# Mutating a helical minibinder against a Lactococcus garvieae HEPN domain protein

The target, a HEPN domain-containing protein from Lactococcus garvieae (possibly just one domain of it): LNIEYSNVEKEFNDILYKYFESQKLQDLIERYLTVGQNQMRVSTALLVLTSAIESYIRYGNGKNPNLQKKLNLIICGAYNKENNVSKIIKDNRDWYIHAEESKERKKLSETDLLPYVIDLQNYLREYILKELGVKDIPEVNKLVRLL

The starting binder, 94 residues long: MDELFRRAREELRRLIEELRDKESIIRLISIAIDMFRLKRIIRDEDSSEEEKRRIISELYRKIRVLKERYRDDPEKQRLISRLERAVREIERAI

Here is the predicted structure of the unmutated complex.
């Protein structure tokens, strides 16, 4: 009797294995889905997403990179690839946690913060799918990330 | 029981192929994970009926969220409802 597995069925089993091997990945996915499933303030979504990212990402040697570097990894693919989106997200996370109104650095309003939170959700979704080993995600060959 | 889970998995596979946006895929994976947990718990004599009921409730909630994403697409609504029915058949067999 010849038994053949489809690529989708084998890929699915591998995804389940990766999920169940990592409690951290389970927690990351749960927090991501919570933001997408509930109505919440933009600033609250920012804090949930950045907290999830901080809890998940570590260097291979166990050391804990700062949030800026974790965001660089998720957004640009490398810890040291600096970018404006990561900077704005980190600065606003810091402000909303500490509520320091006297600083020269200005927080964004909920309205102005929204596109950054949406972008973070999109980047985190891509990252989660990659961590799960999902292979059939279309590649975007027309890159505008240069700026 | 194994046949009911196989039918539900087949509906999931079909949805992954039909709902090809990245958000739907991660949500379908989350549903698949809960179905895998339910299958293991049903086989575990030490598991409680409360935990089985909790996982089933989560499955329905996740399916409902997926249906809401496609509220204006009757064809995709029908496909998602087939998954919901498969979960209901598992619930009735427990």
């Amino acid at each position: 009797l010849n038994i053949e597995y489809s690529n989708v069925e084998k890929e699915f089993n591998d995804i389940l294995y990766k999920y169940f091997e990592s409690q951290k990945l389970q927690d990351l996915i749960e927090r991501y889905l919570t933001v997408g499933q509930n109505q919440m303030r933009v600033s609250t979504a920012l804090l949930v997403l950045t907290s999830a990212i901080e809890s998940y990402i570590r260097y291979g040697n166990g050391k804990n990179p700062n949030l800026q570097k974790k965001l660089n990894l998720i957004i640009c693919g490398a810890y040291n690839k600096e970018n404006n989106v990561s900077k704005i997200i980190k600065d606003n996370r810091d402000w909303y946690i500490h509520a320091e109104e006297s600083k020269e650095r200005k927080k964004l309003s909920e309205t102005d913060l929204l596109p950054y939170v949406i972008d973070l959700q999109n980047y985190l979704r891509e990252y989660i799918l990659k961590e799960l080993g999902v292979k059939d995600i279309p590649e975007v060959n027309k890159l505008v990330r240069l700026l | 029981m194994d046949e009911l889970f196989r039918r539900a998995r087949e509906e999931l596979r079909r949805l992954i192929e039909e709902l090809r946006d990245k958000e739907s895929i991660i949500r379908l994976i989350s549903i698949a994970i809960d179905m895998f947990r339910l299958k293991r718990i049903i086989r575990d004599e030490d598991s409680s009926e409360e935990e089985k009921r909790r996982i089933i409730s989560e499955l329905y909630r996740k399916i409902r969220v997926l249906k809401e994403r496609y509220r204006d697409d009757p064809e995709k609504q029908r496909l998602i409802s087939r998954l919901e029915r498969a979960v209901r058949e598992i619930e009735r067999a427990i």

The site is a largely helical face of the target, where hydrophobic residues such as Phe12, Leu16, Tyr32 and Leu129 lie alongside the charged Arg125 and Glu126. The binder's second helix covers most of it, flanked by the first and third. All structures and binding outcomes here are computed, not measured.

## 1. Ile26 to Glu

Binder Ile26, in the second helix, rests against target Tyr32, Arg125, Ile128 and Leu129. The mutant's predicted affinity is far lower than that of the starting design. No reliable pose emerges, probably because burying a carboxylate among these mostly nonpolar side chains costs too much.

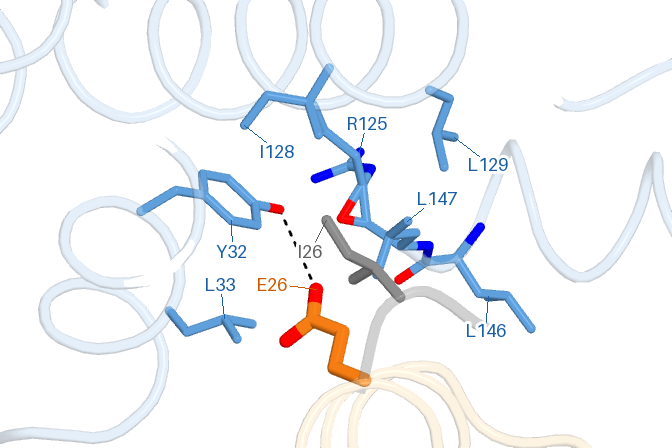
Ile26 to Glu near target Tyr32, Arg125, Ile128 and Leu129, with the old side chain gray, the new one orange and target residues blue. Each close-up shows one of several predicted models, with close polar atoms joined by dashes; the text follows the consensus of the predictions, so the two can differ.

## 2. Ile16 to Tyr

In the binder's first helix, Ile16 touches only target Phe12. Tyrosine is expected to improve binding greatly, making this the best design so far. The pose shifts, and the ring lies against target Val8, Glu11, Phe12 and Ile15, with a hydrogen bond to Glu11. It seems to offer both broader packing and a polar anchor.

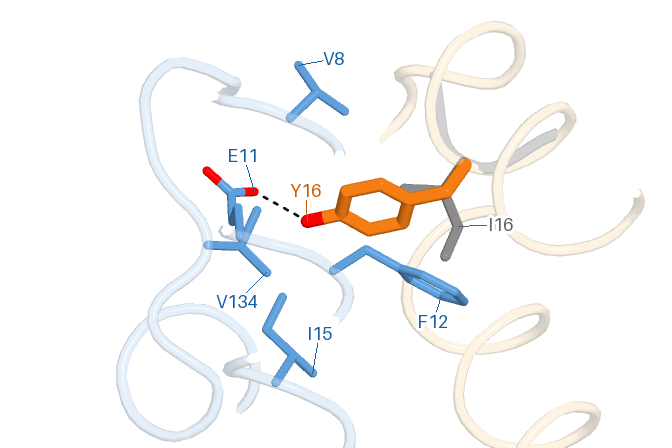
Ile16 to Tyr, with the old binder laid onto the new pose, beside target Val8, Glu11, Phe12 and Ile15.

## 3. Lys22 to Glu and Ile26 to Leu

Binder Lys22 forms a salt bridge with target Glu126 and lies along Arg125, Leu129 and Ile137, while binder Ile26 occupies its hydrophobic patch. With both mutations, predicted binding weakens. In a shifted pose, Glu22 pairs with target Arg125 but sits close to the like-charged Glu126, and Leu26 loses contact with Arg125. Either could be responsible.

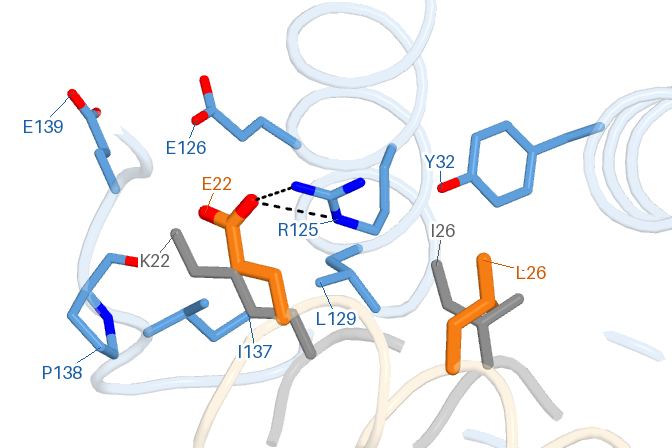
Lys22 to Glu and Ile26 to Leu, near target Tyr32, Arg125, Glu126 and Leu129.

## 4. Glu23 to Gln

Binder Glu23 hydrogen-bonds to target Tyr32 and forms a salt bridge with Arg125. Modelled affinity falls far below that of the best design so far. Gln23 still leans on Arg125 but makes neither polar bond, which suggests that this design depends on the carboxylate.

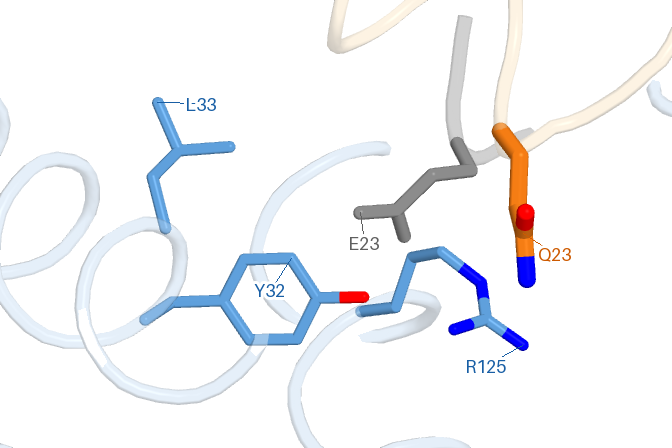
Glu23 to Gln beside target Tyr32 and Arg125.

## 5. Ser24 to Phe and Ile25 to Phe

Binder Ser24 has no stable contact with the target, whereas its neighbour Ile25 meets target Val134 and Ile137. The pair is expected to weaken binding greatly. Phe24 finds no partner, Phe25 adds target Leu129, and the binder shifts, losing its polar bonds to target Glu30. The added bulk may dislodge the helix, though neither ring can be singled out.

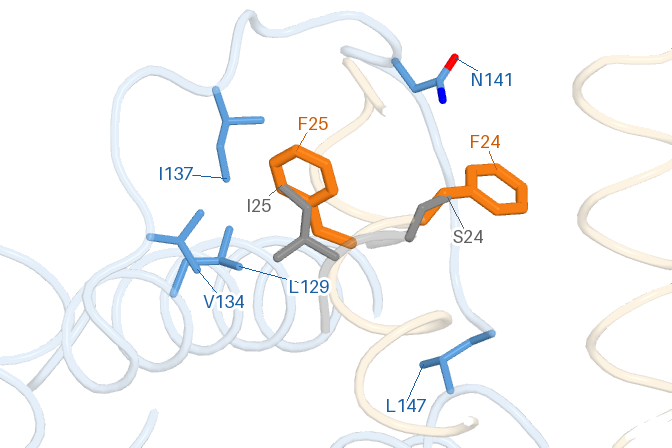
Ser24 to Phe and Ile25 to Phe, near target Leu129, Val134 and Ile137.

## 6. Asp21 to Phe

Asp21, in the loop before the binder's second helix, only brushes target Ile137 and Asn141. With phenylalanine, computed binding weakens sharply. The ring just grazes target Pro138, while binder Lys22 and Glu23 lose contacts. Aspartate often caps the start of a helix, so it may have been positioning these neighbours.

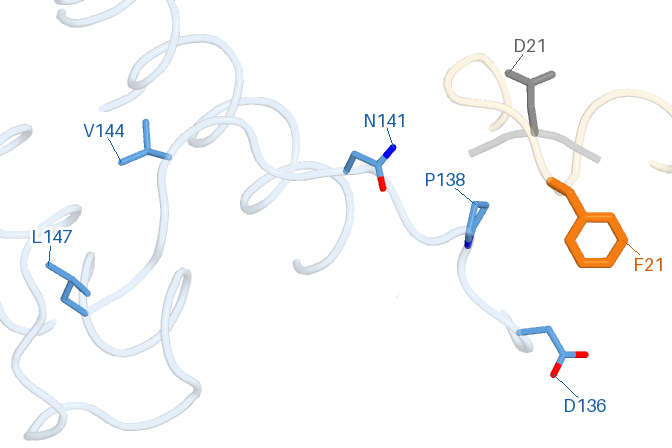
Asp21 to Phe near target Asp136, Pro138 and Asn141.

## 7. Arg69 to Asn

Arg69, in the binder's third helix, makes no lasting contact with the target. The mutant's predicted affinity is lower. Asn69 scarcely reaches target Val144, and the contacts do not explain the loss.

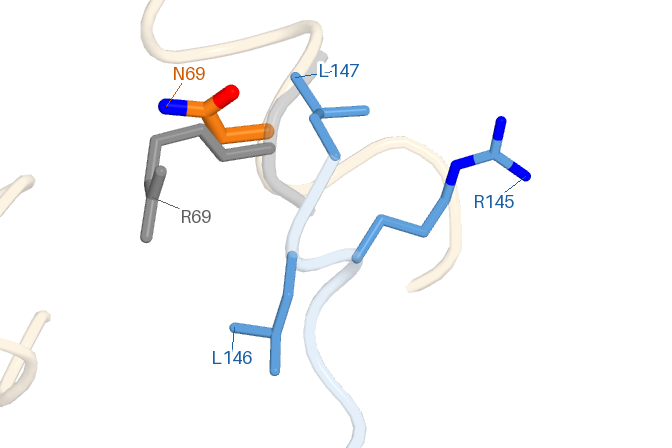
Arg69 to Asn, with target Arg145, Leu146 and Leu147.

## 8. Ser30 to Leu

Binder Ser30 hydrogen-bonds to target Glu30. Leucine is expected to weaken binding. It packs against target Leu33 instead, the pose shifts, and binder Tyr16 loses target Val8 and Ile15. The larger side chain probably pushes the binder out of its seat.

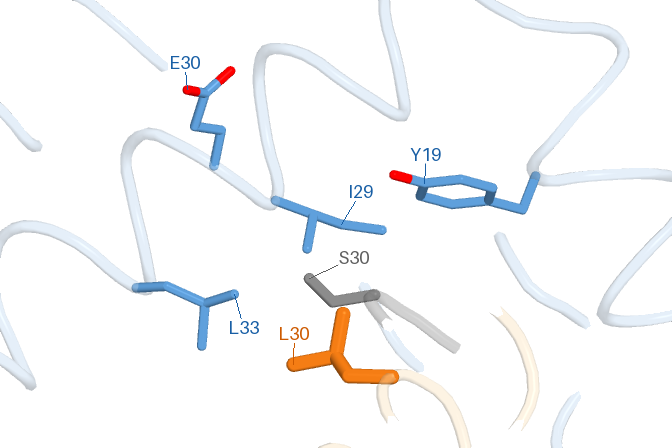
Ser30 to Leu among target Ile29, Glu30 and Leu33.

## 9. Tyr16 to Phe

Binder Tyr16 covers target Val8, Phe12 and Ile15 and bonds to Glu11 through its hydroxyl. With phenylalanine, modelled binding weakens greatly. The pose moves and the ring keeps no stable contact. Since only the hydroxyl is gone, its bond to Glu11 likely holds the ring in place.

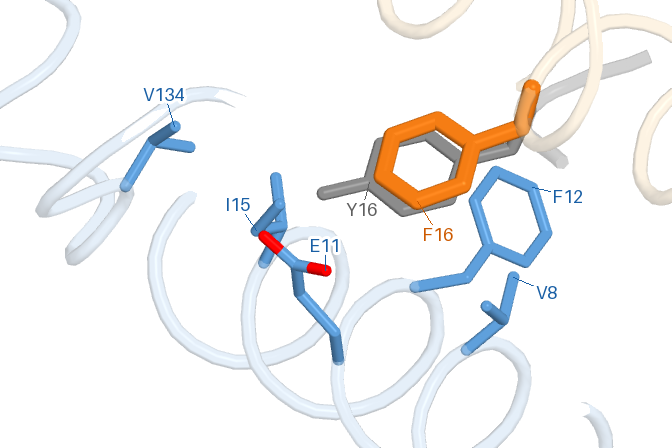
Tyr16 to Phe near target Val8, Glu11, Phe12 and Ile15.

## 10. Lys22 to Gln

Binder Lys22 pairs with target Glu126 but also lies against the positive Arg125. Predicted affinity is higher for this mutant, which becomes the best design so far. Gln22 hydrogen-bonds to both residues and to the backbone of target Pro138, while packing against Leu129, Ile137 and Val140. A neutral amide can donate and accept hydrogen bonds, which presumably suits a spot with both charges.

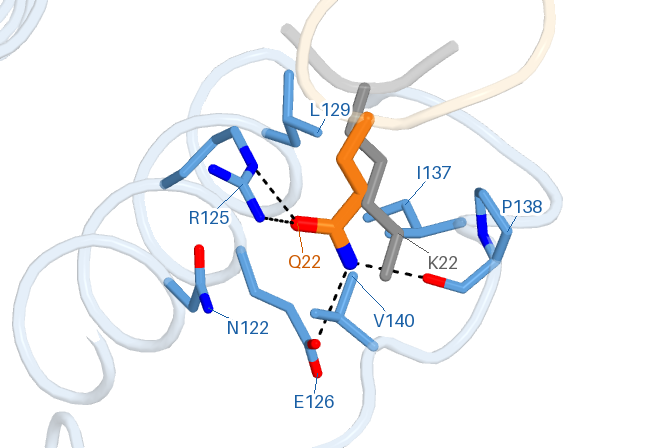
Lys22 to Gln among target Arg125, Glu126, Ile137 and Pro138.

## 11. Glu23 to Gln, with Gln22 present

Binder Glu23 still bonds to target Tyr32 and Arg125. This time the mutation is expected to leave binding about as it is, and it is not kept. Gln23 again loses both bonds and merely rests on Arg125. Perhaps binder Gln22 now secures this region well enough to make the carboxylate dispensable.

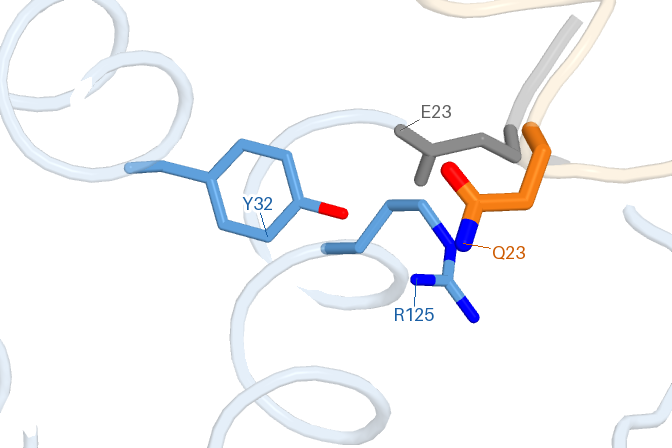
Glu23 to Gln next to target Tyr32 and Arg125.

## 12. Arg13 to His and Gln22 to Arg

Binder Arg13 lies against target Glu9 and Phe12, and binder Gln22 links target Arg125, Glu126 and Pro138. With both replaced, predicted binding weakens sharply. His13 keeps the same partners. Arg22 forms a salt bridge with Glu126 but loses Arg125 and the loop around Pro138, and binder Glu23 loses its salt bridge. That points toward position 22, although the two mutations are not tested separately.

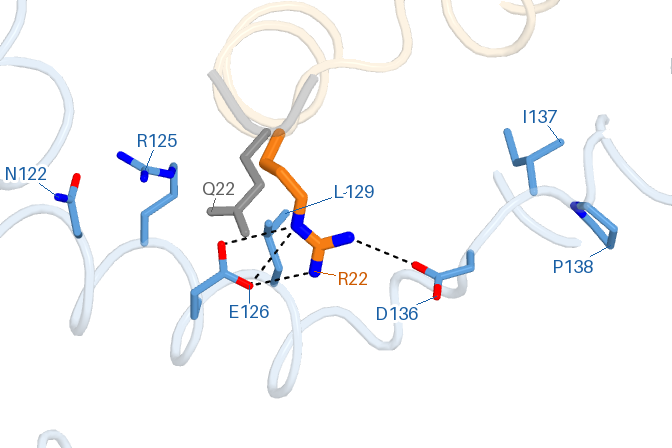
Gln22 to Arg near target Arg125, Glu126, Leu129 and Pro138.

## 13. Ala32 to Gly and Phe36 to Lys

Farther along the binder's second helix, Ala32 touches target Phe12 and Leu16, and Phe36 touches target Phe20. The double mutant has higher computed affinity and becomes the best design so far. Gly32 hardly meets Leu16, while Lys36 lays its long aliphatic stem across Leu16 and Phe20. Less bulk may let the helix settle better, but neither mutation can take the credit alone.

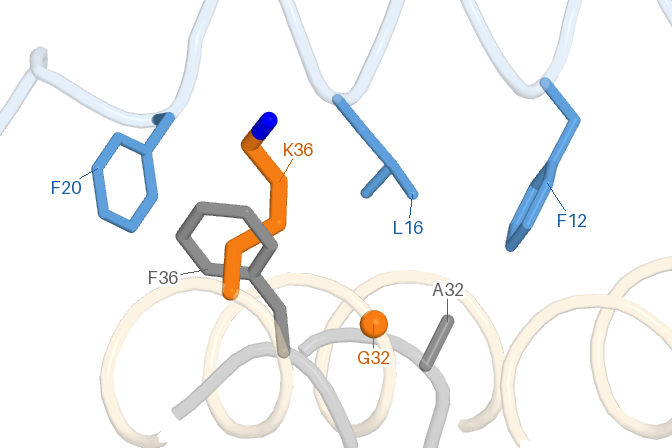
Ala32 to Gly and Phe36 to Lys, facing target Phe12, Leu16 and Phe20.

## 14. Ile33 to Leu and Leu59 to Ile

Binder Ile33 now contacts target Gln26, while Leu59, in the third helix, has no regular target partner. Together the mutations are expected to weaken binding. Leu33 adds target Tyr19 and Phe20, Ile59 stays uninvolved, and binder Arg13 loses a salt bridge to target Glu9. The contacts give no clear cause, but the extra packing is evidently not enough.

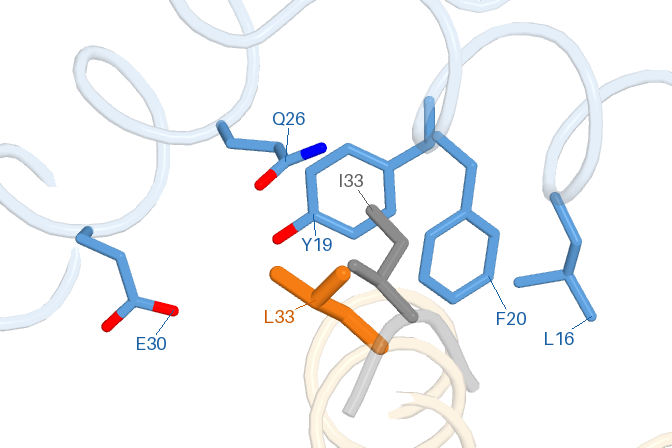
Ile33 to Leu near target Tyr19, Phe20 and Gln26.

## 15. Arg27 to Gln

Binder Arg27 leans on target Leu33. With glutamine, modelled binding holds steady, and the arginine stays. Gln27 hydrogen-bonds to target Gln37 instead, apparently an even trade.

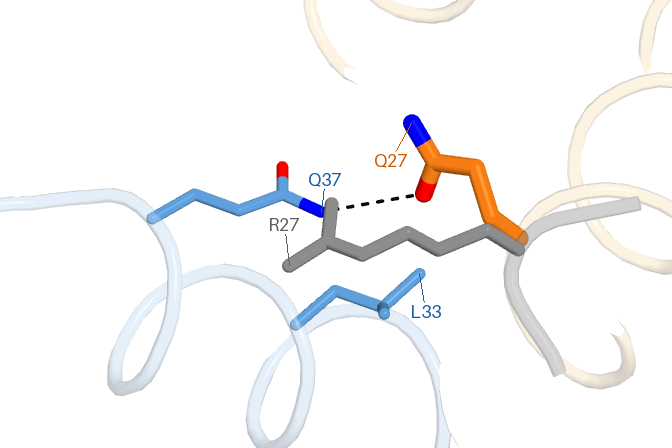
Arg27 to Gln beside target Leu33 and Gln37.

## 16. Ser30 to Ala

Binder Ser30 retains its hydrogen bond to target Glu30. The mutant's predicted affinity is similar, so serine remains. Ala30 only skims target Ile29, Glu30 and Leu33. Taken with the leucine mutant, this suggests that small size matters more here than the hydroxyl.

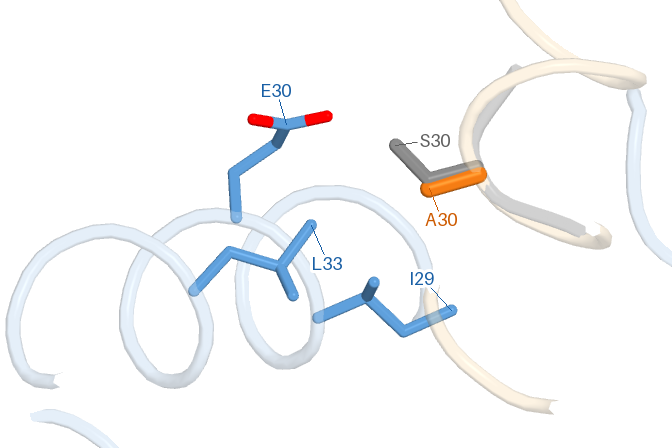
Ser30 to Ala near target Ile29, Glu30 and Leu33.

## 17. Arg61 to Glu

From the binder's third helix, Arg61 hydrogen-bonds to target Gln37. Reversing the charge is expected to leave binding much the same, and the mutation is not adopted. Glu61 makes only glancing contact with Gln37, so the bond probably contributes little.

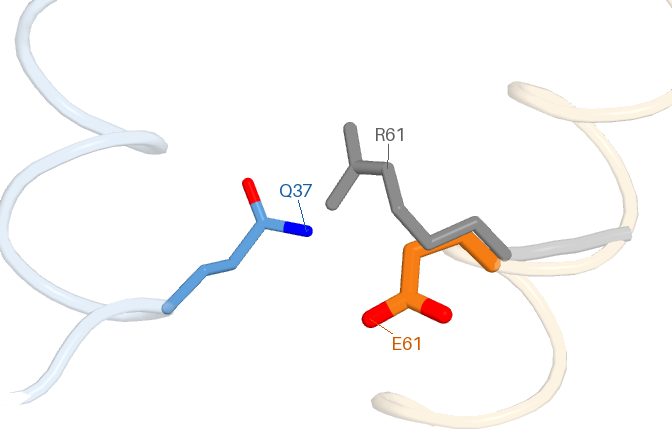
Arg61 to Glu beside target Gln37.

## What this target wants

The best design overall carries Ile16 to Tyr, Lys22 to Gln, Ala32 to Gly and Phe36 to Lys. Its interface is modelled with confidence, and it is predicted to bind far better than the start.

Its sequence: MDELFRRAREELRRLYEELRDQESIIRLISIGIDMKRLKRIIRDEDSSEEEKRRIISELYRKIRVLKERYRDDPEKQRLISRLERAVREIERAI

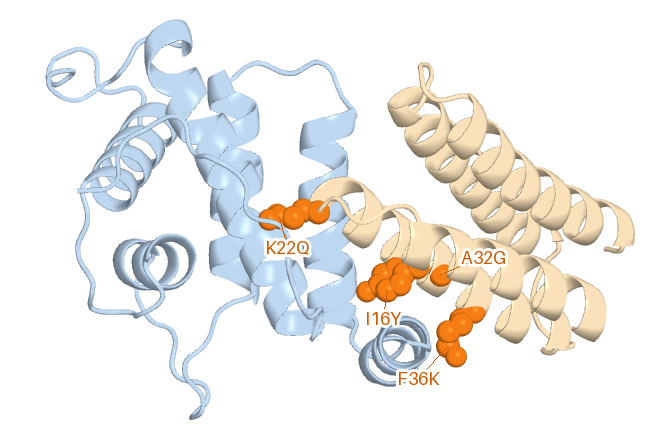
The final complex, with the target pale blue, the binder pale orange and the side chains that differ from the start as orange spheres.

The predictions favor three anchors on the binder: tyrosine at 16, with its hydroxyl reaching target Glu11; neutral glutamine at 22, by target Arg125 and the Pro138 loop; and hydrophobic isoleucine at 26, against target Tyr32 and Ile128. They also favor a small residue at binder position 30, and Gly32 with Lys36, as a pair, opposite target Leu16 and Phe20. Binder Glu23 is worth keeping, though it matters less beside Gln22, and positions 27 and 61 tolerate the polar replacements tried.

They disfavor a buried charge at 26, phenylalanine at 16 or 21, paired aromatics at 24 and 25, and leucine at 30. Charged residues at 22 look less suitable than glutamine, though glutamate and arginine appear only in double mutants. Even binder Asp21 and Arg69, which make little or no contact, are predicted to be better left in place.